Researcher: The target is LscR: MQTTGSHGMNEILDQLRKEFATPCPSLSAVRERYFSHLSNDRNLLRKINAGRIDLKVSRTGGSRQGHPFVYLHDLAKYLSAIVTNRAA

The starting binder is a nanobody, numbered sequentially along its chain: QVQLQESGGGLVQPGGSLRLSCAASGDFDSSIAVGWYRQAPGHQRELVAVKALGSFELYTESVKGRFTISRDNARKMVYLQMNSLKPEDTAVYYCNARKQLYSGGKITFYDYWGQGTQVTVSS

Predicted structure:
């Protein structure tokens, strides 16, 4: 029985749960951890809005004016897409 | 295009160590996700370790604490340090590079693979 790779999304999500204290870290917290080469949240949002980073960003109150945050399950989807889960 | 060449495999006793190397050439840069996969006879190729973005690393559970992936972007090298090797680690190990392309408003991924290097852990 293989114990590895068969649940790649779950492994990523479990690791993210250990790395963040909340299931919905702020965009800033995510940027500092995984997009530290981008100098501020506005630059990260520009790339997301242009489709260059396929990461879903949520807003407090469901409004464009709310503070941006990222659910860990959405971050896990993004990370899963940029890594290879299985050999081709 | 990215070309990958593994080296460093071999025969080692249980408890021993090996360091696998992967030399990359072509359009290899820091934006490319790198990884190591392994395939034992009769099994699917499985993830061993991946390194992407500046700080993201993921290891399969059976190798955590024993294996370490690293990269040297200046030399275009990817490494897998394997410590405390067990017979269960016996497999062909493959280097992987996963390149993201953004074109026409769409993201496409391409995977590049090395030829593999045999690791055999046997008493």
């Amino acid at each position: 029985m293989q114990t590895t790779g068969s649940h790649g999304m779950n492994e990523i999500l479990d690791q993210l749960r250990k790395e963040f204290a909340t299931p919905c870290p702020s965009l800033s917290a995510v940027r500092e951890r995984y997009f530290s080469h981008l100098s501020n949240d506005r630059n990260l949002l520009r790339k997301i809005n242009a489709g260059r980073i396929d990461l879903k960003v949520s807003r407090t109150g469901g409004s464009r004016q709310g503070h941006p945050f990222v659910y860990l399950h959405d971050l896990a989807k993004y990370l899963s897409a940029i890594v290879t889960n299985r050999a081709a | 295009q990215v070309q990958l060449q593994e080296s460093g495999g071999g025969l080692v006793q249980p408890g021993g160590s090996l360091r696998l190397s992967c030399a990359a050439s072509g359009d290899f840069d820091s934006s490319i996700a790198v990884g190591w996969y392994r395939q034992a006879p009769g099994h699917q190729r499985e993830l061993v370790a991946v390194k992407a973005l500046g700080s993201f690393e993921l290891y399969t559970e059976s190798v955590k604490g024993r294996f370490t992936i690293s990269r040297d972007n200046a030399r275009k090298m990817v490494y897998l340090q394997m410590n405390s090797l067990k017979p269960e680690d016996t497999a062909v190990y493959y280097c992987n590079a996963r390149k993201q392309l953004y074109s026409g408003g769409k993201i496409t991924f391409y995977d590049y693979w090395g030829q593999g290097t045999q690791v055999t852990v046997s008493s």

Where does it sit?

Modeller: Its CDR2 lies against target I12, Y34, L79, I82 and V83, while CDR3 reaches target A50 to D54 and A81 to T84. All structures and outcomes here are model predictions, so experiments could show something different.

Researcher: Sort Q100->V, in CDR3, into one of three bins: stronger binder, weaker binder or no change.

Modeller: Predicted much weaker. Binder Q100 hydrogen-bonds to the backbone of target R52. Valine's short, nonpolar side chain cannot, which may be why the binder no longer settles into a reliable position.

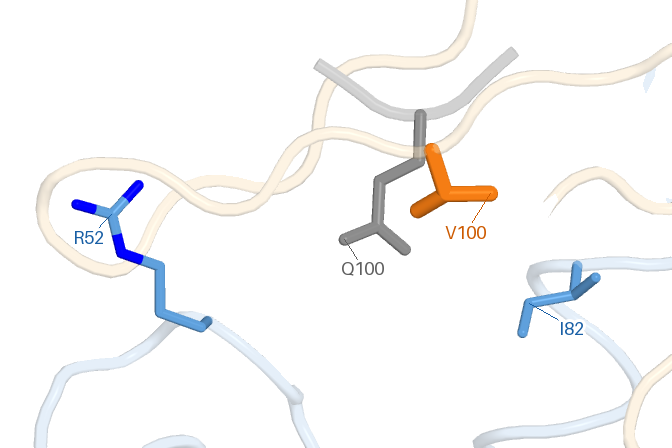
Q100->V beside target R52 and I82, with the old side chain gray, the new one orange and target residues blue. Here and below, any dashes link polar atoms that lie close in one sampled model; some don't hold up in repeat predictions, and the text doesn't count them.

Researcher: Can you tell me how binding shifts, if at all, with R98->H in CDR3?

Modeller: The prediction shifts sharply downward. Binder R98 hydrogen-bonds to the backbone of target A81 and rests against V83 and T84. Histidine probably lacks the reach, and the binder's placement becomes uncertain.

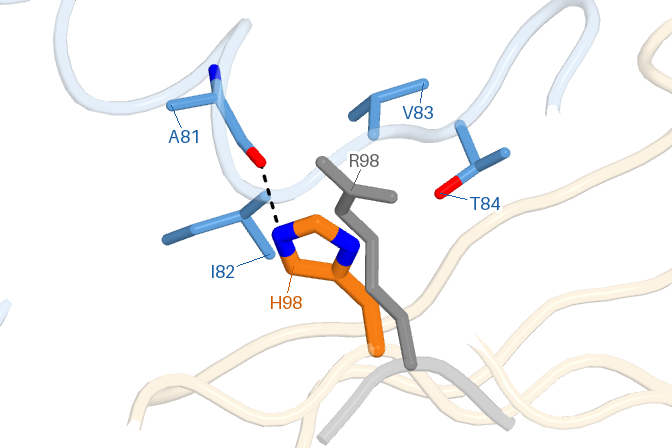
R98->H beside target A81, I82, V83 and T84.

Researcher: What happens to binding with K99->L/F109->Y, both in CDR3?

Modeller: It is predicted to go up. Binder position 99 has no lasting target contact either way, and Y109 lies against target A81 and I82 as phenylalanine does. Binder I32 and R98 gain contact with target I82, and binder D111 with T84, though R98 leaves V83. The loop may seat better, but neither replacement can be credited alone. This becomes the parent sequence.

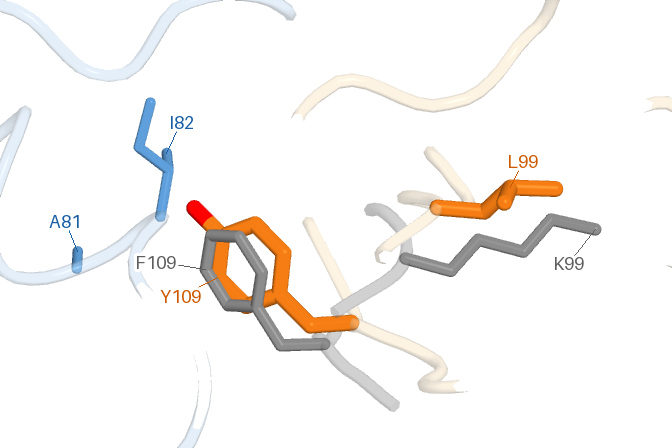
K99->L/F109->Y with target A81 and I82.

Researcher: Does L58->Y, in CDR2, leave binding intact?

Modeller: Yes, essentially untouched in the prediction. Tyrosine keeps leucine's contact with target I12, and also leans on and hydrogen-bonds to E11. Binder Y37 loses its hold on target T84, perhaps offsetting that gain. The parent sequence stays.

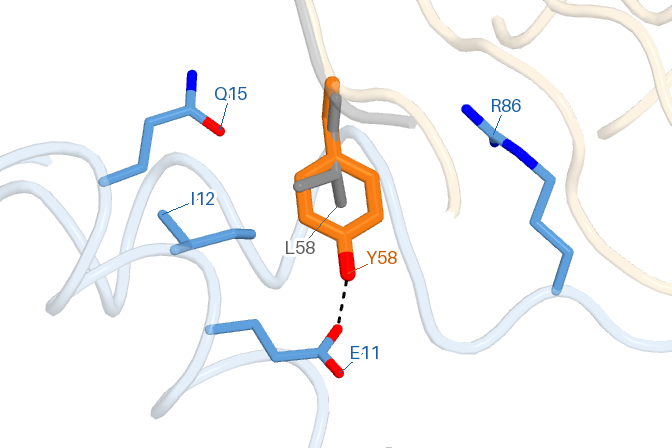
L58->Y beside target E11, I12 and Q15.

Researcher: Which bin takes L53->A/R98->L, spanning CDR2 and CDR3?

Modeller: Much weaker, by prediction, with no dependable arrangement of the complex. In the parent sequence, L53 touches target H37, and R98 hydrogen-bonds to T84 and the backbones of A81 and V83. Leucine's side chain cannot make those bonds, though the shortening at 53 may also contribute.

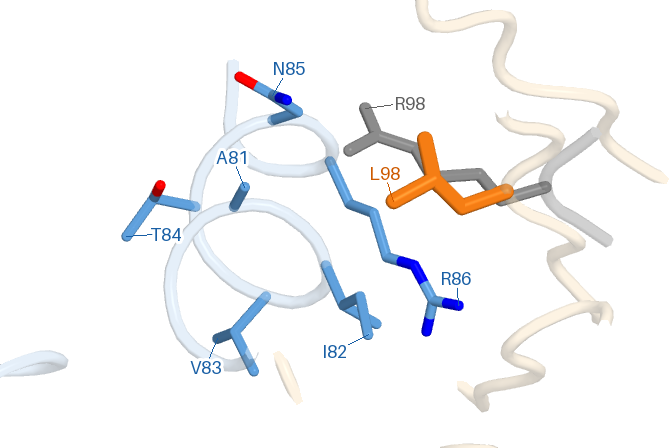
R98->L beside target A81, I82, V83 and T84.

Researcher: How does binding shift with S55->M in CDR2?

Modeller: It isn't predicted to shift. Binder S55 gives up a hydrogen bond to the backbone of target R33, while methionine lies along R33 and Y34. Binder L53 also gains target Y34, F35 and Y78. Nonpolar contact seems to balance the lost bond, and the candidate is not kept.

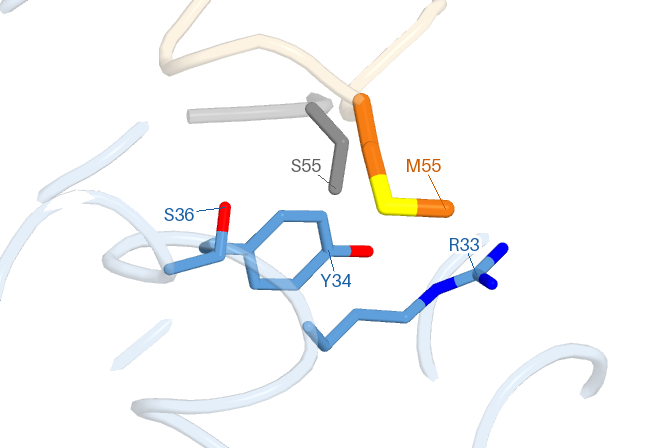
S55->M beside target R33, Y34 and S36.

Researcher: What happens with S55->M/Y102->A, which adds a CDR3 replacement?

Modeller: Predicted binding stays put, as does the parent sequence. Methionine again trades the bond to target R33 for packing. Binder Y102 hydrogen-bonds to the backbone of target A50 and covers G51 and R52, whereas alanine keeps only R52. Since S55->M alone is neutral, the tyrosine appears dispensable.

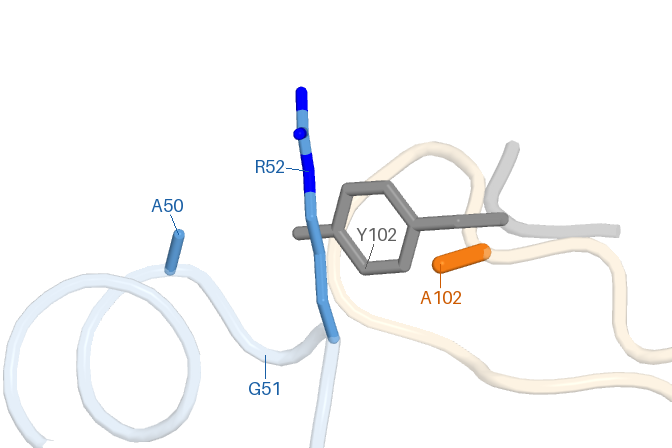
Y102->A beside target A50, G51 and R52.

Researcher: Does L53->A on its own leave binding intact?

Modeller: No, it impairs modelled binding. The CDR2 leucine rests against target H37, while alanine only grazes H37 and Y34. Binder I32 also loses target I82, and binder R98 a bond to T84. Leucine's bulk probably helps seat the binder.

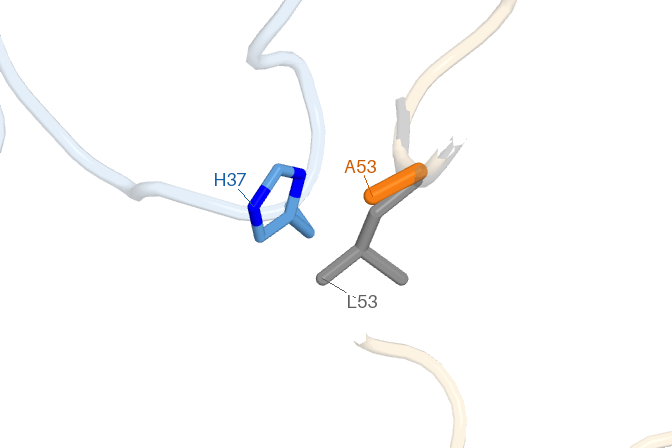
L53->A beside target H37.

Researcher: Stronger, weaker or unchanged with S55->D/I107->D, in CDR2 and CDR3?

Modeller: Predicted much weaker. Binder D107 turns isoleucine's contact with target R52 into a salt bridge. However, binder D55 loses serine's bond to target R33 and ends up near the likewise negative E19, while binder D111 and W113 leave target T84. Repulsion is a plausible cause, but the two replacements cannot be separated.

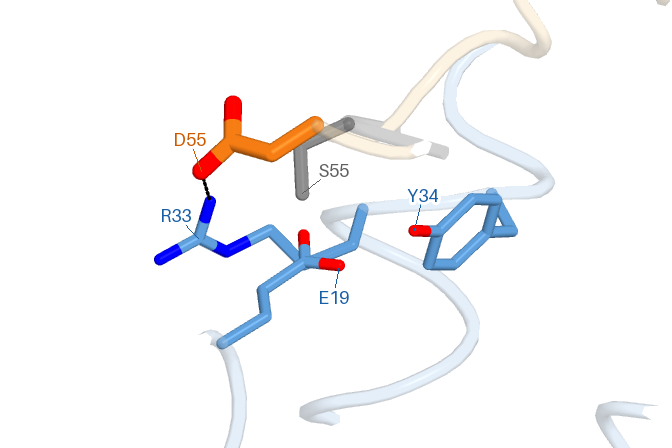
S55->D with target E19, R33 and Y34, the old binder laid onto the new pose.

Researcher: How does binding shift, if at all, with Y102->W in CDR3?

Modeller: No shift is expected, so it is not kept. Tryptophan retains target R52 but loses G51 and the bond to A50. As with alanine, those contacts seem to matter little.

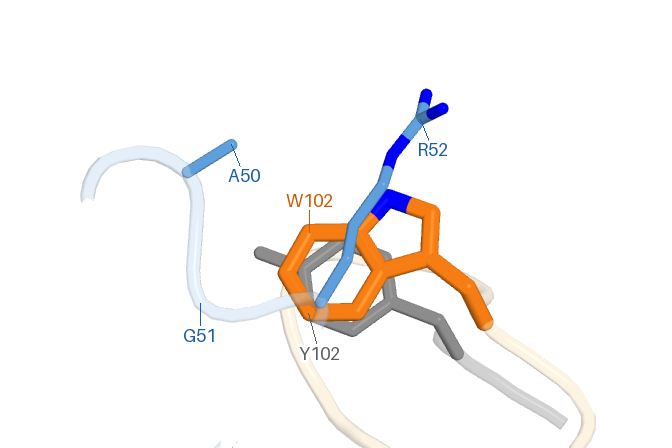
Y102->W beside target A50, G51 and R52.

Researcher: What happens with Y109->S/D111->N, both in CDR3?

Modeller: Predicted binding goes down. Serine loses tyrosine's contact with target A81 and I82. Asparagine loses aspartate's hydrogen bond to target T84 and merely brushes N85. Binder Y37 and R98 lose bonds to T84 too. Either replacement could be loosening the grip on this helix end.

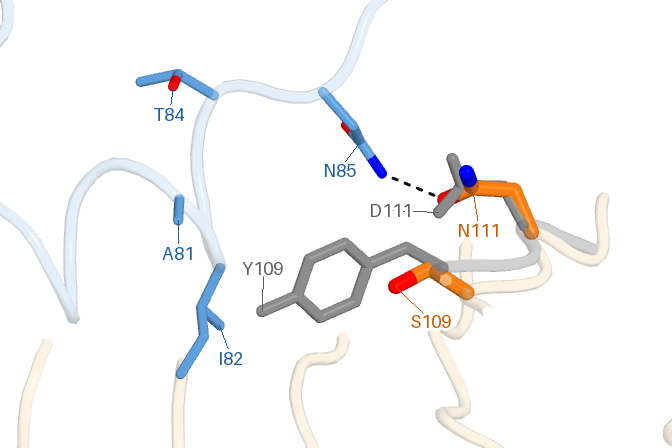
Y109->S/D111->N beside target A81, I82, T84 and N85.

Researcher: Does F56->I, in CDR2, leave binding intact?

Modeller: Yes, the prediction is about level, although the binder moves. Isoleucine keeps phenylalanine's contacts with target I12, Y34 and L79 and adds L16, suggesting that this greasy patch needs no ring. Binder L53 gains contacts while Y37 and R98 lose some. The parent sequence stands.

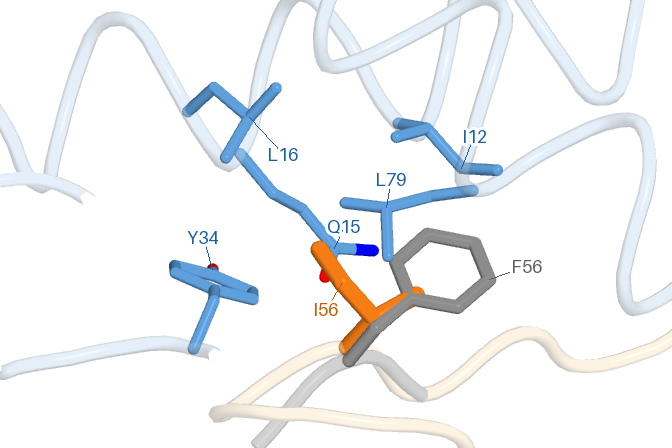
F56->I with target I12, L16, Y34 and L79, the old binder laid onto the new pose.

Researcher: Which bin for L58->F in CDR2?

Modeller: Predicted stronger, making it the parent sequence. Phenylalanine extends leucine's contact with target I12 to E11, though binder Y37 and R98 lose bonds to target T84. Tyrosine covers the same residues without benefit, so its hydroxyl may cost more in lost water contacts than its bond repays. The contacts alone don't settle that.

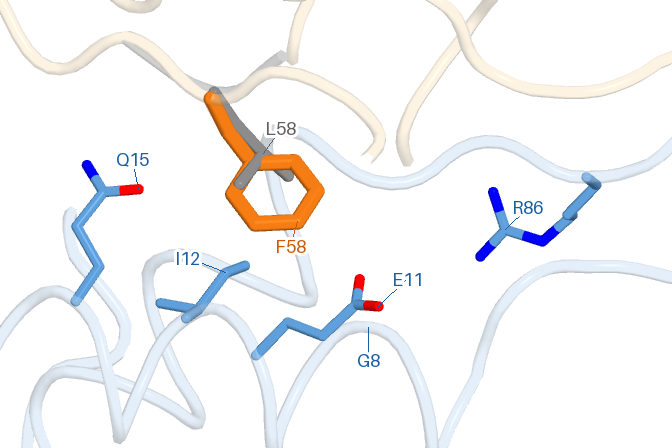
L58->F beside target E11, I12 and Q15.

Researcher: Can you tell me how binding shifts with S55->G in CDR2?

Modeller: It shifts upward in the prediction, and is carried forward. In this parent sequence serine only skims target R33, Y34 and S36, as does glycine. The difference is next door, where the backbone of binder G54 gains hydrogen bonds to target F35 and S36. Glycine's flexibility probably lets the loop turn toward them.

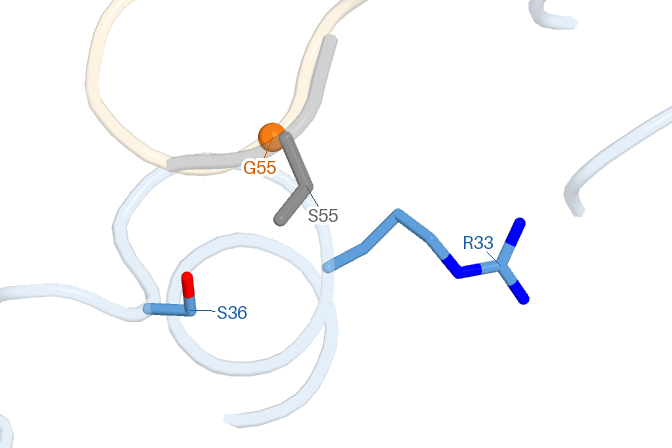
S55->G beside target R33 and S36.

Researcher: What happens with A52->F in CDR2?

Modeller: Binding is expected to fall. Alanine hardly reaches target I82, whereas phenylalanine contacts L79, I82 and V83. But binder G54 loses its bond to target F35, and binder F56 loses V83. The ring may wedge the loop away.

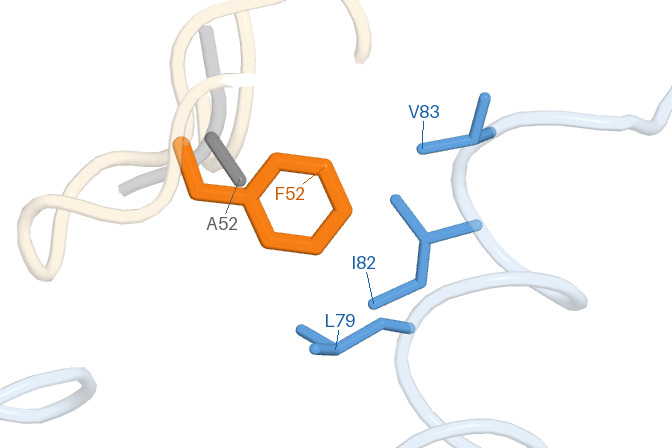
A52->F beside target L79, I82 and V83.

Researcher: Does G55->E/R98->Q, in CDR2 and CDR3, leave binding intact?

Modeller: No, it badly impairs predicted binding. Binder E55 gains a backbone bond to target R33, but binder G54 loses its bonds to F35 and S36. Glutamine still touches target I82, yet swaps arginine's backbone bonds at A81 and T84 for one at I82. Both losses could contribute.

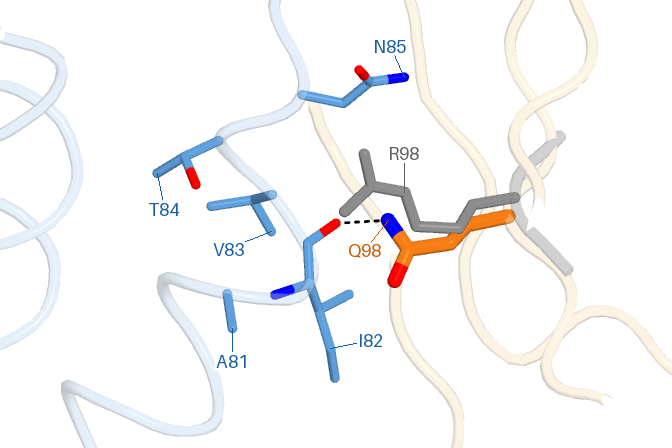
R98->Q beside target A81, I82, V83 and T84.

Researcher: Which design is best overall?

Modeller: The one carrying S55->G/L58->F/K99->L/F109->Y, predicted to bind far better than the start: QVQLQESGGGLVQPGGSLRLSCAASGDFDSSIAVGWYRQAPGHQRELVAVKALGGFEFYTESVKGRFTISRDNARKMVYLQMNSLKPEDTAVYYCNARLQLYSGGKITYYDYWGQGTQVTVSS

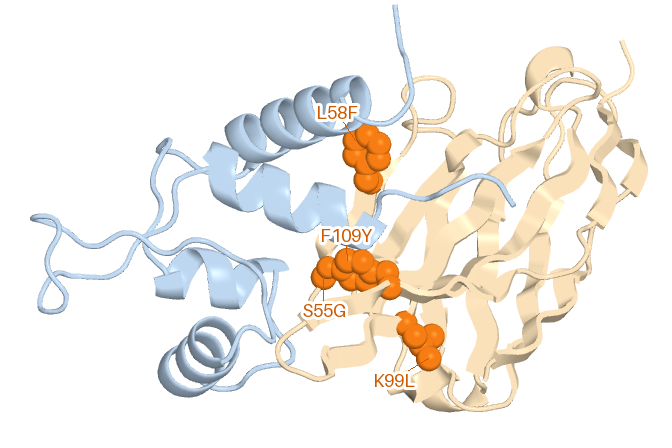
The final complex, with the target pale blue, the binder pale orange and side chains that differ from the start as orange spheres.

Researcher: What does this target want from a binder?

Modeller: The predictions favor R98 and Q100, whose long polar side chains can bond to the target backbone around A81 to T84 and at R52. They favor hydrophobic cover from binder L53, from phenylalanine or isoleucine at 56, and from F58 over target E11 and I12. Glycine at binder 55 appears to let the loop pair with target F35 and S36. Y109, which arrives alongside L99, and D111 are worth keeping, although neither is tested alone. Binder position 102 is tolerant.

They disfavor shorter side chains at binder 53, 98 and 100, a bulky ring at 52, and possibly acids at 55, which appear only in paired replacements. Extra contacts seem to help only when the existing backbone bonds largely survive.